# Reading an antibody interface on a fungal TUDOR domain protein

The target was a hypervirulence associated TUDOR domain-containing protein from Agaricomycetes, possibly a single domain of it. Its site consisted of a long loop, neighbouring strands and loops, and a short helical patch.

Target sequence: MEIMVEYKKGDHVEYRPIAKGSDNVSHSTGEITNVTEEGGQTKYTIRNDNTGKETTYQPPNIVGRT

Starting antibody Fv: VH: QVQLVQSGAEVKKPGASVKVSCKASGYTFTRYPLNWMRQAPGQGLEWMGWIHPGYGLTKYADKFQGRVTFTLDTSISTAYMELSRLRSDDTAVYYCAREYTIAEKRSYWGQGTLVTVSS VL: DVVMTQSPLSLPVTLGQPASISCRSSQSLLHDDEFNTLHWYLQKPGQSPQLLIYKASNRASGVPDRFSGSGSGTDFTLKISRVEAEDVGVYYCMQNLHPPPTFGQGTKLEIK

Computed backbone of the complex, before any changes:
């Protein structure tokens, strides 16, 4: 079991903007604008580099810092 | 170099189970999901599901729910797909595949494992 | 499940001539972040599939610029400006917006 990587506000990341399932090739990039805890689970709000839209994702959606 | 090396071909009878392995090298195994696909002879590709080694998360296509199980041995960077209650229409080449990253701009597929189910 | 319909299913082409493959989906593949979740794979004879085009129009690493992808929503096209012998194989489109991911039935490209 890998220890979960933690991200913070301001991190620029590669992430999977598609719901759980096959994310083989549908990655995007953006900046983390908020980190919240909901029901004991961390969530990350990411502003998409292409559109500027902010969407909240769970930790497995994040591939890594860029 | 990223590589996914799968176990060898198998011949099974209807009703049996098969377990296909996928050994990864050249990257951090726990960082990326692995997908499982199959391809029946002369036919197209079919997604079976995925496993995320770092989180232990799995998703199974509805068609295979209850018959397929994905497991891991992270100490040897290996994923497994087990399909039970085999039928003749499960005859196919089975593939594991790692998702691409934006830096690499390519996906990586195992070489495929032929599973033949016949009486 | 989203149905992916390719045309033609068989595509004999003379070396050096252009080729075009159509892929139509039963539902829109446009993500809210304004990219299309449509991808093209090539499976050469005896090989595993390899990613050719991702997100409708982006060439994967090592893919020659004679390959291009276009389209949006439900209608997509893969074009080869000049077919070479190494382009022989089966081309698949795949969507991964709507679970489960689904593939087209394939287009077999052959040199005539």
């Amino acid at each position: 079991m890998e220890i979960m990587v933690e991200y913070k506000k301001g991190d620029h990341v590669e992430y999977r903007p598609i719901a759980k399932g096959s994310d083989n090739v549908s990655h995007s990039t953006g900046e983390i604008t908020n980190v919240t805890e909901e029901g004991g689970q961390t969530k990350y709000t990411i502003r998409n580099d292409n559109t500027g839209k902010e969407t909240t994702y769970q930790p497995p959606n994040i591939v890594g810092r860029t | 170099q990223v590589q996914l090396v799968q176990s060898g071909a198998e011949v099974k009878k209807p009703g049996a189970s098969v377990k296909v392995s996928c050994k990864a090298s050249g990257y951090t195994f726990t960082r990326y999901p692995l997908n499982w696909m199959r391809q029946a002879p002369g036919q197209g590709l079919e997604w079976m599901g995925w496993i995320h080694p770092g989180y232990g998360l799995t998703k199974y296509a509805d068609k295979f729910q209850g018959r397929v199980t994905f497991t891991l041995d992270t100490s040897i960077s290996t994923a497994y797909m087990e399909l039970s209650r085999l039928r003749s229409d499960d005859t196919a080449v089975y593939y594991c595949a790692r998702e691409y990253t934006i830096a690499e701009k390519r996906s990586y597929w195992g070489q495929g494992t032929l599973v033949t189910v016949s009486s | 499940d989203v149905v992916m319909t390719q045309s033609p299913l068989s595509l004999p082409v003379t070396l050096g001539q252009p080729a075009s493959i159509s892929c139509r989906s039963s539902q829109s593949l446009l993500h809210d972040d304004e990219f299309n979740t449509l991808h093209w794979y090539l499976q050469k004879p005896g090989q595993s599939p390899q990613l050719l085009i991702y997100k409708a129009s982006n060439r994967a690493s090592g893919v020659p610029d004679r390959f291009s992808g276009s389209g949006s929503g439900t209608d997509f096209t893969l074009k080869i400006s000049r077919v070479e012998a190494e382009d022989v194989g089966v081309y698949y489109c795949m969507q991964n917006l709507h679970p489960p991911p689904t593939f087209g039935q394939g287009t077999k490209l052959e040199i005539k």

Every gain, loss or tie described here is a computational estimate, as is every structure, and none was measured. Numbering runs sequentially along each chain. Antibody residues are marked heavy-chain or light-chain, and unmarked residues belong to the target. Each variant was built on, and compared with, the best design so far, called the incumbent.

## The long loop and the Glu14 strand

The first variant was light-chain K55R+P101G. The lysine had hydrogen-bonded to the backbone of target His27, and the proline had rested against Ser22. Computed binding went down, and no reliable structure emerged. Either lost contact or added flexibility could have been responsible.

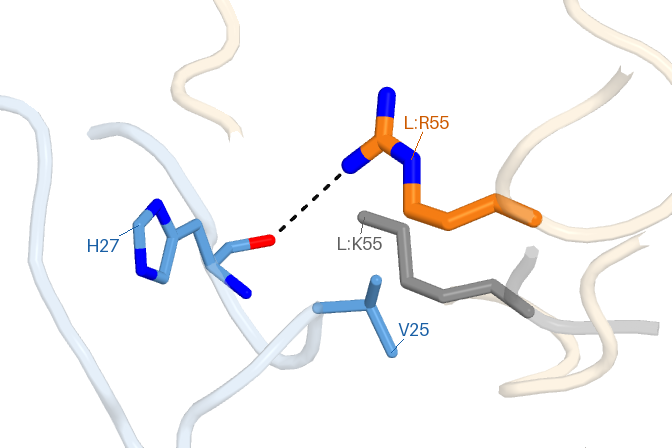
Light-chain K55R near target Val25 and His27, with the old side chain gray, the new one orange and target residues blue. These views use one predicted model apiece and draw its polar contacts as dashes; only those that persist from model to model count as bonds in the text.

Heavy-chain I102K replaced an isoleucine that lay against Glu14, His27 and Ser28 and made a backbone hydrogen bond to Glu14. It came out behind in the prediction, without a dependable pose. Despite the nearby glutamate, this spot probably suited nonpolar packing better than a positive charge.

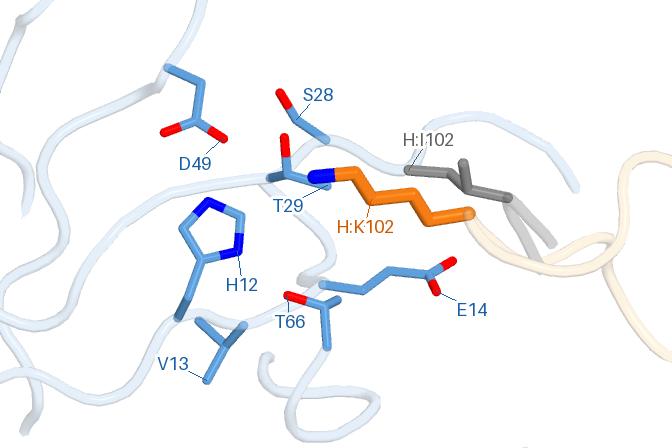
Heavy-chain I102K laid onto the earlier pose, near target Glu14, Ser28 and Thr29.

Heavy-chain K59D+I102L changed the same isoleucine and a lysine that only grazed Lys20. Computed binding went up, making this the incumbent. The leucine kept the Glu14 and His27 contacts, the aspartate remained marginal, and light-chain Asn96 gained a hydrogen bond to Asp23. A better-fitting branch or less repulsion from Lys20 might explain the gain.

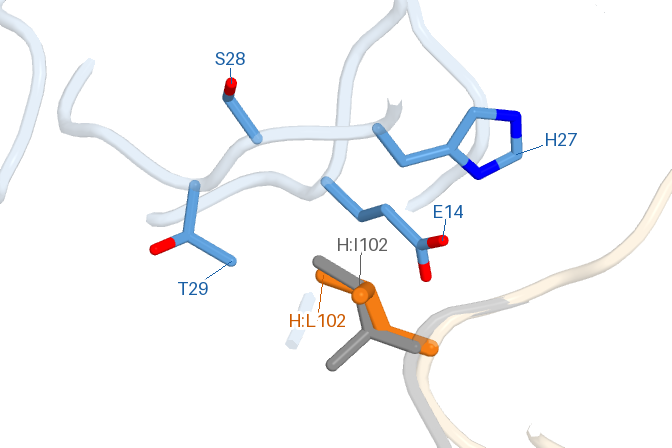
Heavy-chain I102L with target Glu14, His27, Ser28 and Thr29.

## Around Pro17 and Ile18

In light-chain H31I+E34T, the outgoing histidine had touched Pro17 and Ile18 and hydrogen-bonded to the Pro17 backbone, while the glutamate had touched Thr51. The variant was expected to be a much weaker binder. It could not be placed reliably, so the contacts offered no explanation.

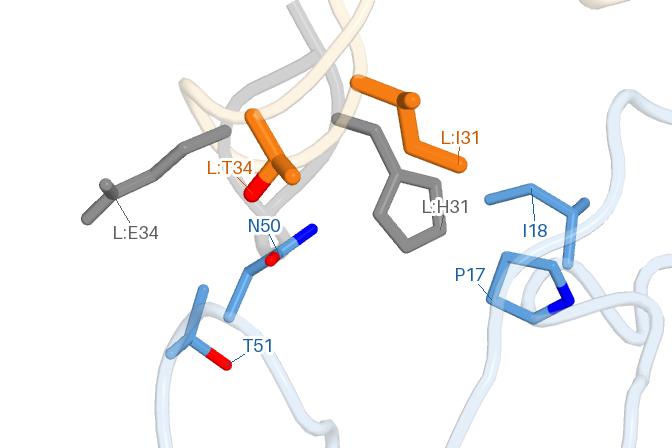
Light-chain H31I+E34T with target Pro17, Ile18, Asn50 and Thr51.

Heavy-chain Y100F + light-chain H31L replaced that histidine along with a tyrosine that packed against Val25 and made backbone hydrogen bonds to Asn24 and His27. The pair came out ahead in the prediction and was carried forward. The phenylalanine retained only the Val25 contact in this model, and the leucine covered Pro17 and Ile18. Light-chain Glu34 gained hydrogen bonds to Ser28 and Asn48, while some other light-chain packing was lost. Both new side chains plausibly suited their nonpolar neighbours, but neither was tested alone.

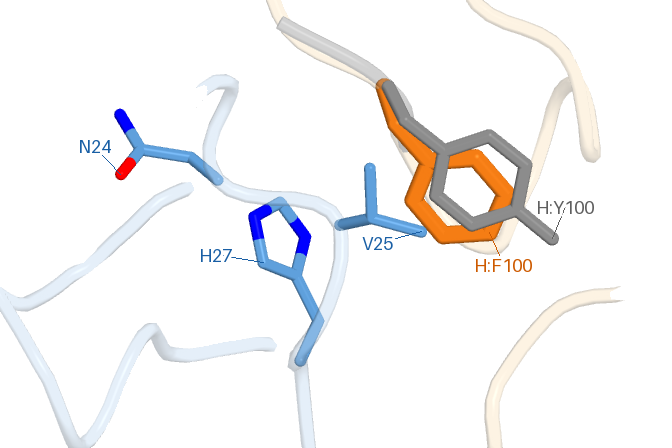
Heavy-chain Y100F with target Asn24, Val25 and His27.

## Val63 and the Asp23 to Ser26 stretch

Heavy-chain R31T removed an arginine that hydrogen-bonded to the Val63 backbone. Computed binding held about level, and the incumbent stayed. The threonine made no lasting contact, while heavy-chain Gly54 gained a backbone hydrogen bond with Ile3. The arginine's bond was apparently dispensable.

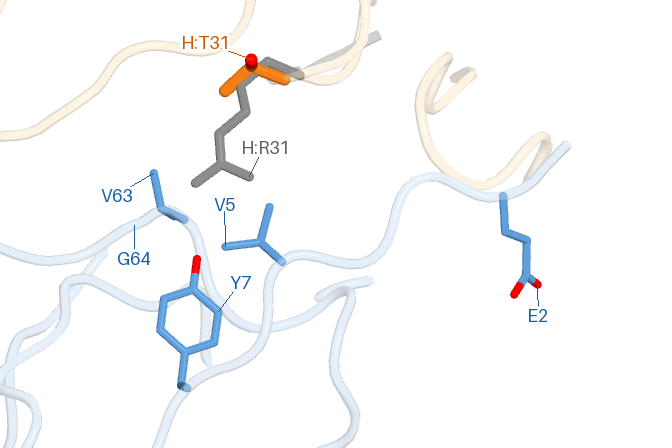
Heavy-chain R31T with target Val5, Tyr7, Val63 and Gly64.

Light-chain N96D altered an asparagine that hydrogen-bonded to Ser26. Computed binding rose, and the variant became the incumbent. The aspartate kept that bond, packed against Asp23 and Ser26, and hydrogen-bonded to the backbone of Asn24, Val25 and Ser26. A carboxylate can accept bonds from a run of backbone NH groups, which likely anchored this bend better than an amide did.

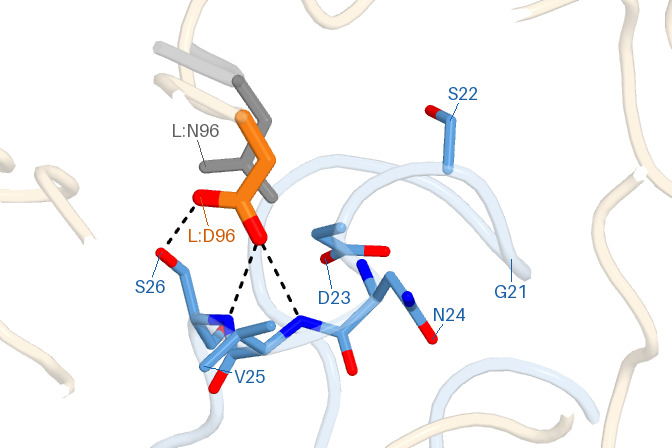
Light-chain N96D with the target loop from Gly21 to Ser26.

Heavy-chain Y32A + light-chain H39W changed a tyrosine lying on Val63 and a histidine that touched Val25 and Ser26, hydrogen-bonding to the latter. The prediction put this variant far behind. The alanine lost Val63, the tryptophan held Ser26 but not Val25, and heavy-chain contacts with Gly21, Ser22 and Asn24 disappeared despite some gains elsewhere. The larger ring may have displaced the loop, though the missing tyrosine could also have mattered.

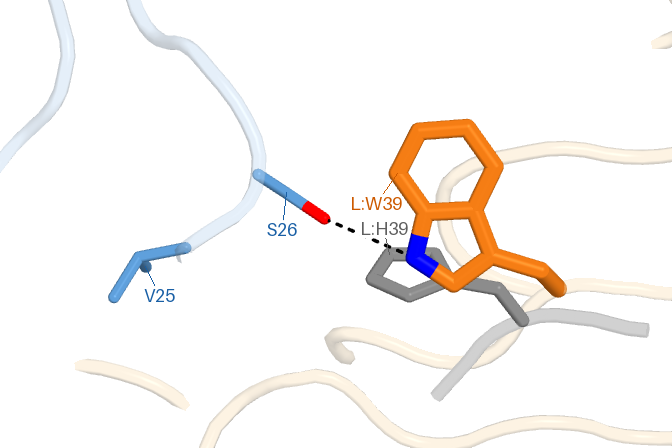
Light-chain H39W with target Val25 and Ser26.

## The helical patch and the loop's flanks

Heavy-chain Y55T + light-chain T37L replaced a tyrosine resting on Pro59 and Pro60 and a threonine against Ser26. Computed binding fell sharply, and no trustworthy pose was found. Losing the ring or crowding Ser26 were both possible causes.

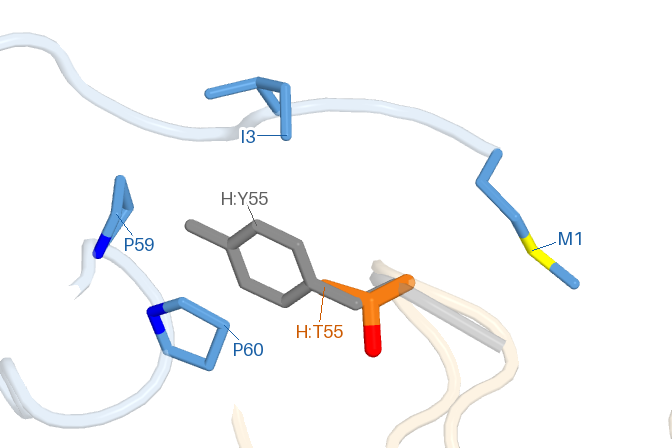
Heavy-chain Y55T laid onto the earlier pose, with target Met1, Ile3, Pro59 and Pro60.

Heavy-chain R31Y again exchanged the arginine bonded to the Val63 backbone. The prediction was essentially a tie, and the mutation was not kept. The tyrosine merely brushed Val5 and Arg16, further suggesting that this position contributed little.

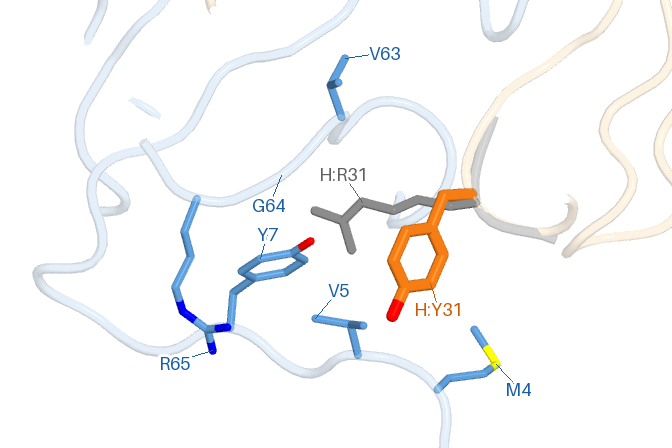
Heavy-chain R31Y with target Val5, Tyr7, Val63 and Arg65.

Heavy-chain F100A + light-chain D96N removed the aspartate that gripped the loop backbone and the phenylalanine on Val25, whose backbone bonded to Asn24 and His27 in the incumbent. This was expected to be a weaker binder. The alanine kept Asn24 and Val25 but lost His27, and the asparagine bonded to Asp23 and Ser26 without holding the backbone. Given the earlier gain from light-chain N96D alone, its reversal probably explained at least part of the drop.

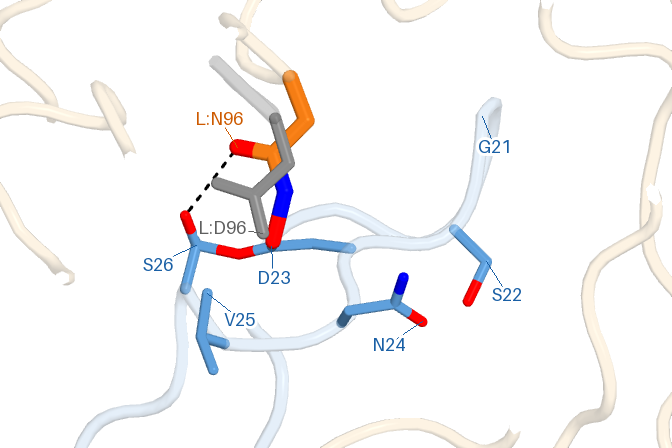
Light-chain D96N with the target loop from Gly21 to Ser26.

Heavy-chain T30I + light-chain E34D changed a threonine that skimmed Glu2 and a glutamate that hydrogen-bonded to Ser28, Asn48 and Asn50 and touched Thr51. Computed binding scarcely moved, so the incumbent remained. The isoleucine reached Ile3, while the shorter aspartate lost Ser28 but kept the other partners. Reaching Ser28 seemed optional, unless the new packing compensated.

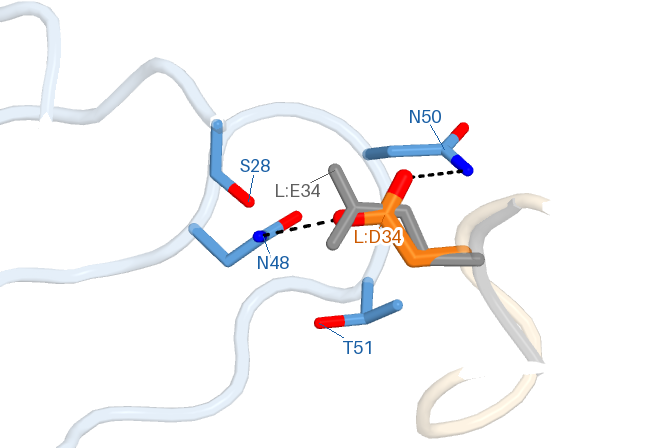
Light-chain E34D with target Ser28, Asn48, Asn50 and Thr51.

Heavy-chain Y55L+T101N replaced the tyrosine on Pro59 and Pro60 and a threonine only loosely near Glu14, His27 and Val63. It came out behind in the prediction. The leucine reached only Pro60, the asparagine stayed peripheral, and heavy-chain Tyr32 lost Val63. A flat aromatic face probably covered the prolines better than a branched chain.

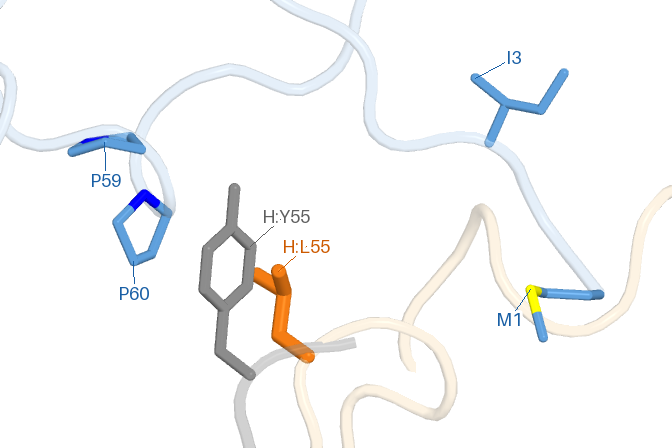
Heavy-chain Y55L with target Met1, Ile3, Pro59 and Pro60.

## Around Ser28, Thr29 and Val25

Heavy-chain L102F enlarged the leucine that packed against Glu14 and His27. Computed binding was about unchanged, and leucine was retained. The ring kept those contacts and the backbone bond to Glu14, adding Ser28 and Thr29, while heavy-chain Asn35 lost Asn24. There was apparently room for a phenyl ring but no net benefit.

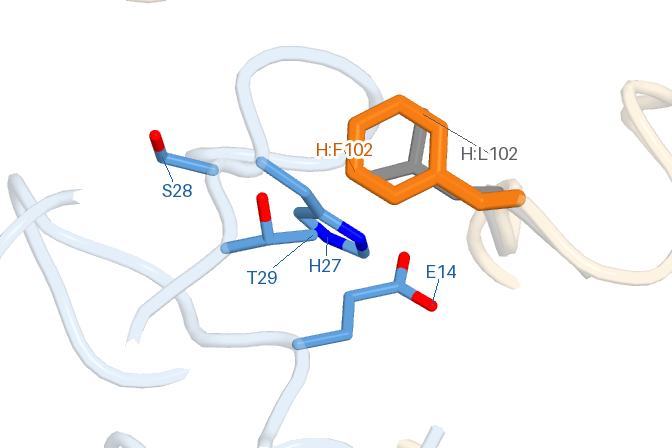
Heavy-chain L102F with target Glu14, His27, Ser28 and Thr29.

Heavy-chain Y55F + light-chain E34Q took the hydroxyl from the tyrosine on the prolines and the charge from the glutamate bonded to Ser28, Asn48 and Asn50. The variant drew level in the prediction and was set aside. The phenylalanine still covered both prolines, and the glutamine bonded to Ser28 and Asn48. Neither the hydroxyl nor the charge appeared essential.

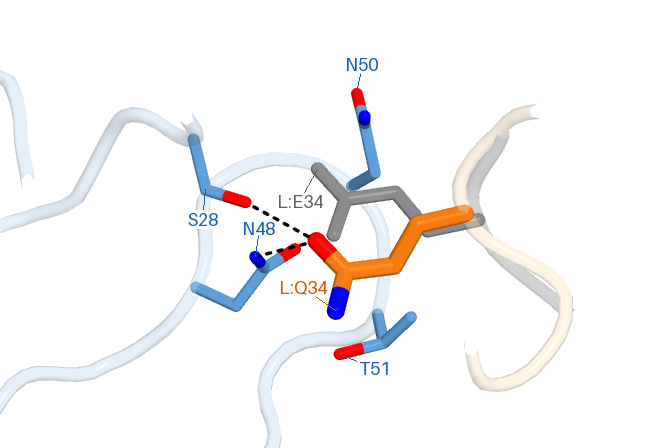
Light-chain E34Q with target Ser28, Asn48, Asn50 and Thr51.

Light-chain Y54N+L97P replaced a framework tyrosine at the fringe of Val25 and a leucine against Ile18. Computed binding went down. The asparagine bonded to the Val25 backbone, but the proline hardly reached Ile18, and light-chain Asp96 lost its Ser26 packing and sat near the like-charged Asp23. The proline may have both weakened the Ile18 contact and shifted its neighbour.

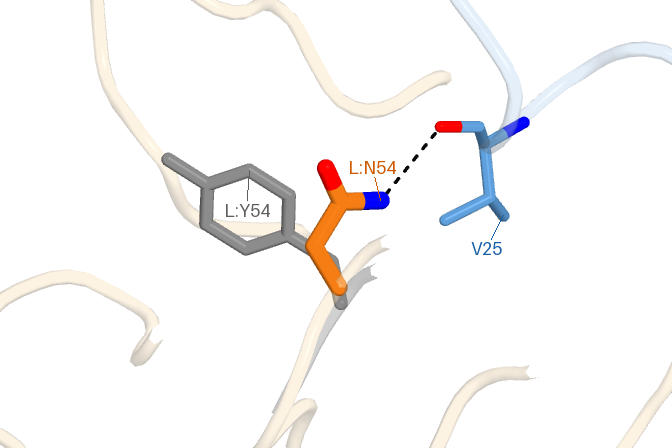
Light-chain Y54N with target Val25.

Heavy-chain F100L+L102W changed the phenylalanine on Val25 and the leucine on Glu14 and His27. A far weaker binder was predicted. The new leucine kept Val25 but lost the backbone bond with Asn24, while the tryptophan kept Glu14 and traded His27 for Thr29 and Thr66. Its bulk may have shifted CDR-H3, although the mutations were not separated.

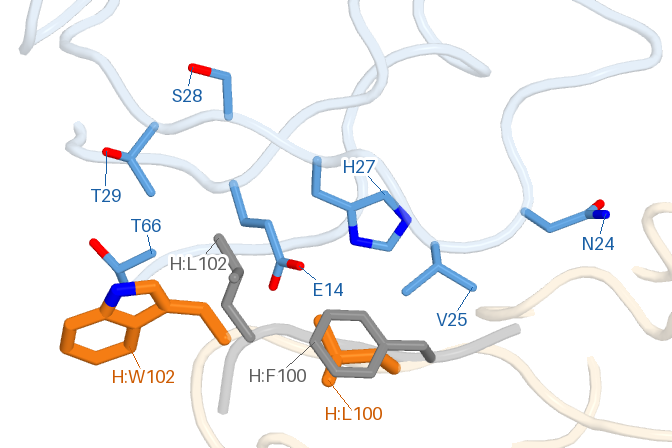
Heavy-chain F100L+L102W with target Glu14, Asn24, Val25, His27, Thr29 and Thr66.

Heavy-chain G54E+L102I replaced that same leucine on Glu14 and His27, plus a glycine just within reach of Met1 and Glu2. This variant fell behind in the prediction. The glutamate landed near Glu6, the isoleucine added Ser28, and packing on Asp23 and Asn24 was lost elsewhere. Charge repulsion, the return to isoleucine, or both could account for the loss.

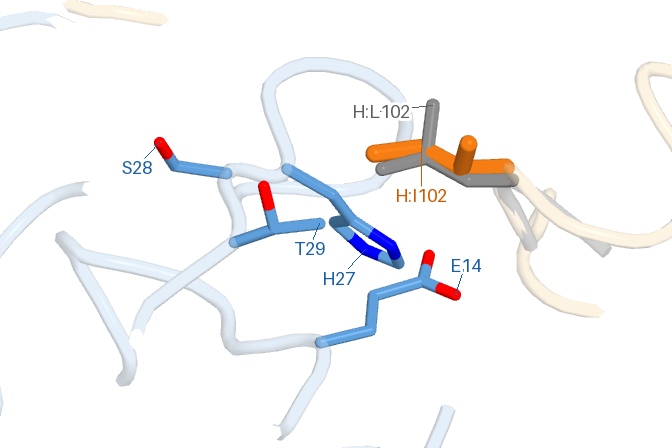
Heavy-chain L102I with target Glu14, His27, Ser28 and Thr29.

## The whole interface

The best design carried heavy-chain K59D+Y100F+I102L and light-chain H31L+N96D. Its computed binding was far above that of the start, and its interface was confidently modelled.

Final sequence: VH: QVQLVQSGAEVKKPGASVKVSCKASGYTFTRYPLNWMRQAPGQGLEWMGWIHPGYGLTDYADKFQGRVTFTLDTSISTAYMELSRLRSDDTAVYYCAREFTLAEKRSYWGQGTLVTVSS VL: DVVMTQSPLSLPVTLGQPASISCRSSQSLLLDDEFNTLHWYLQKPGQSPQLLIYKASNRASGVPDRFSGSGSGTDFTLKISRVEAEDVGVYYCMQDLHPPPTFGQGTKLEIK

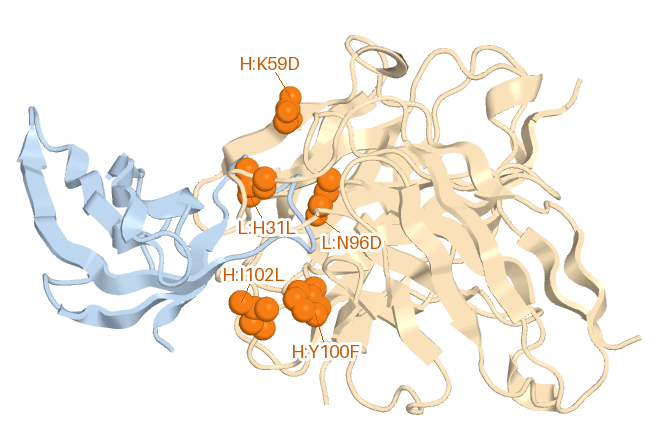
The final complex, with the target pale blue, the binder pale orange and side chains that differ from the start as orange spheres.

The predictions favored a binder that held the target's long loop by its backbone. The clearest preference was for aspartate at light-chain 96, facing Asn24 to Ser26. Paired mutations also supported leucine at light-chain 31 over Pro17 and Ile18, phenylalanine at heavy-chain 100 on Val25, and an aromatic ring at heavy-chain 55 on Pro59 and Pro60. Heavy-chain 102 accepted leucine or phenylalanine against Glu14 and His27. Heavy-chain Glu99 formed a salt bridge with Arg16, but was never varied.

Heavy-chain 31 was permissive, and light-chain 34 tolerated glutamate, aspartate or glutamine. The predictions disfavored lysine at heavy-chain 102. With the uncertainty of paired mutations, they also argued against tryptophan there, added bulk at light-chain 37 and 39 beside Ser26, proline at light-chain 97, and an acidic side chain at heavy-chain 54 near Glu6.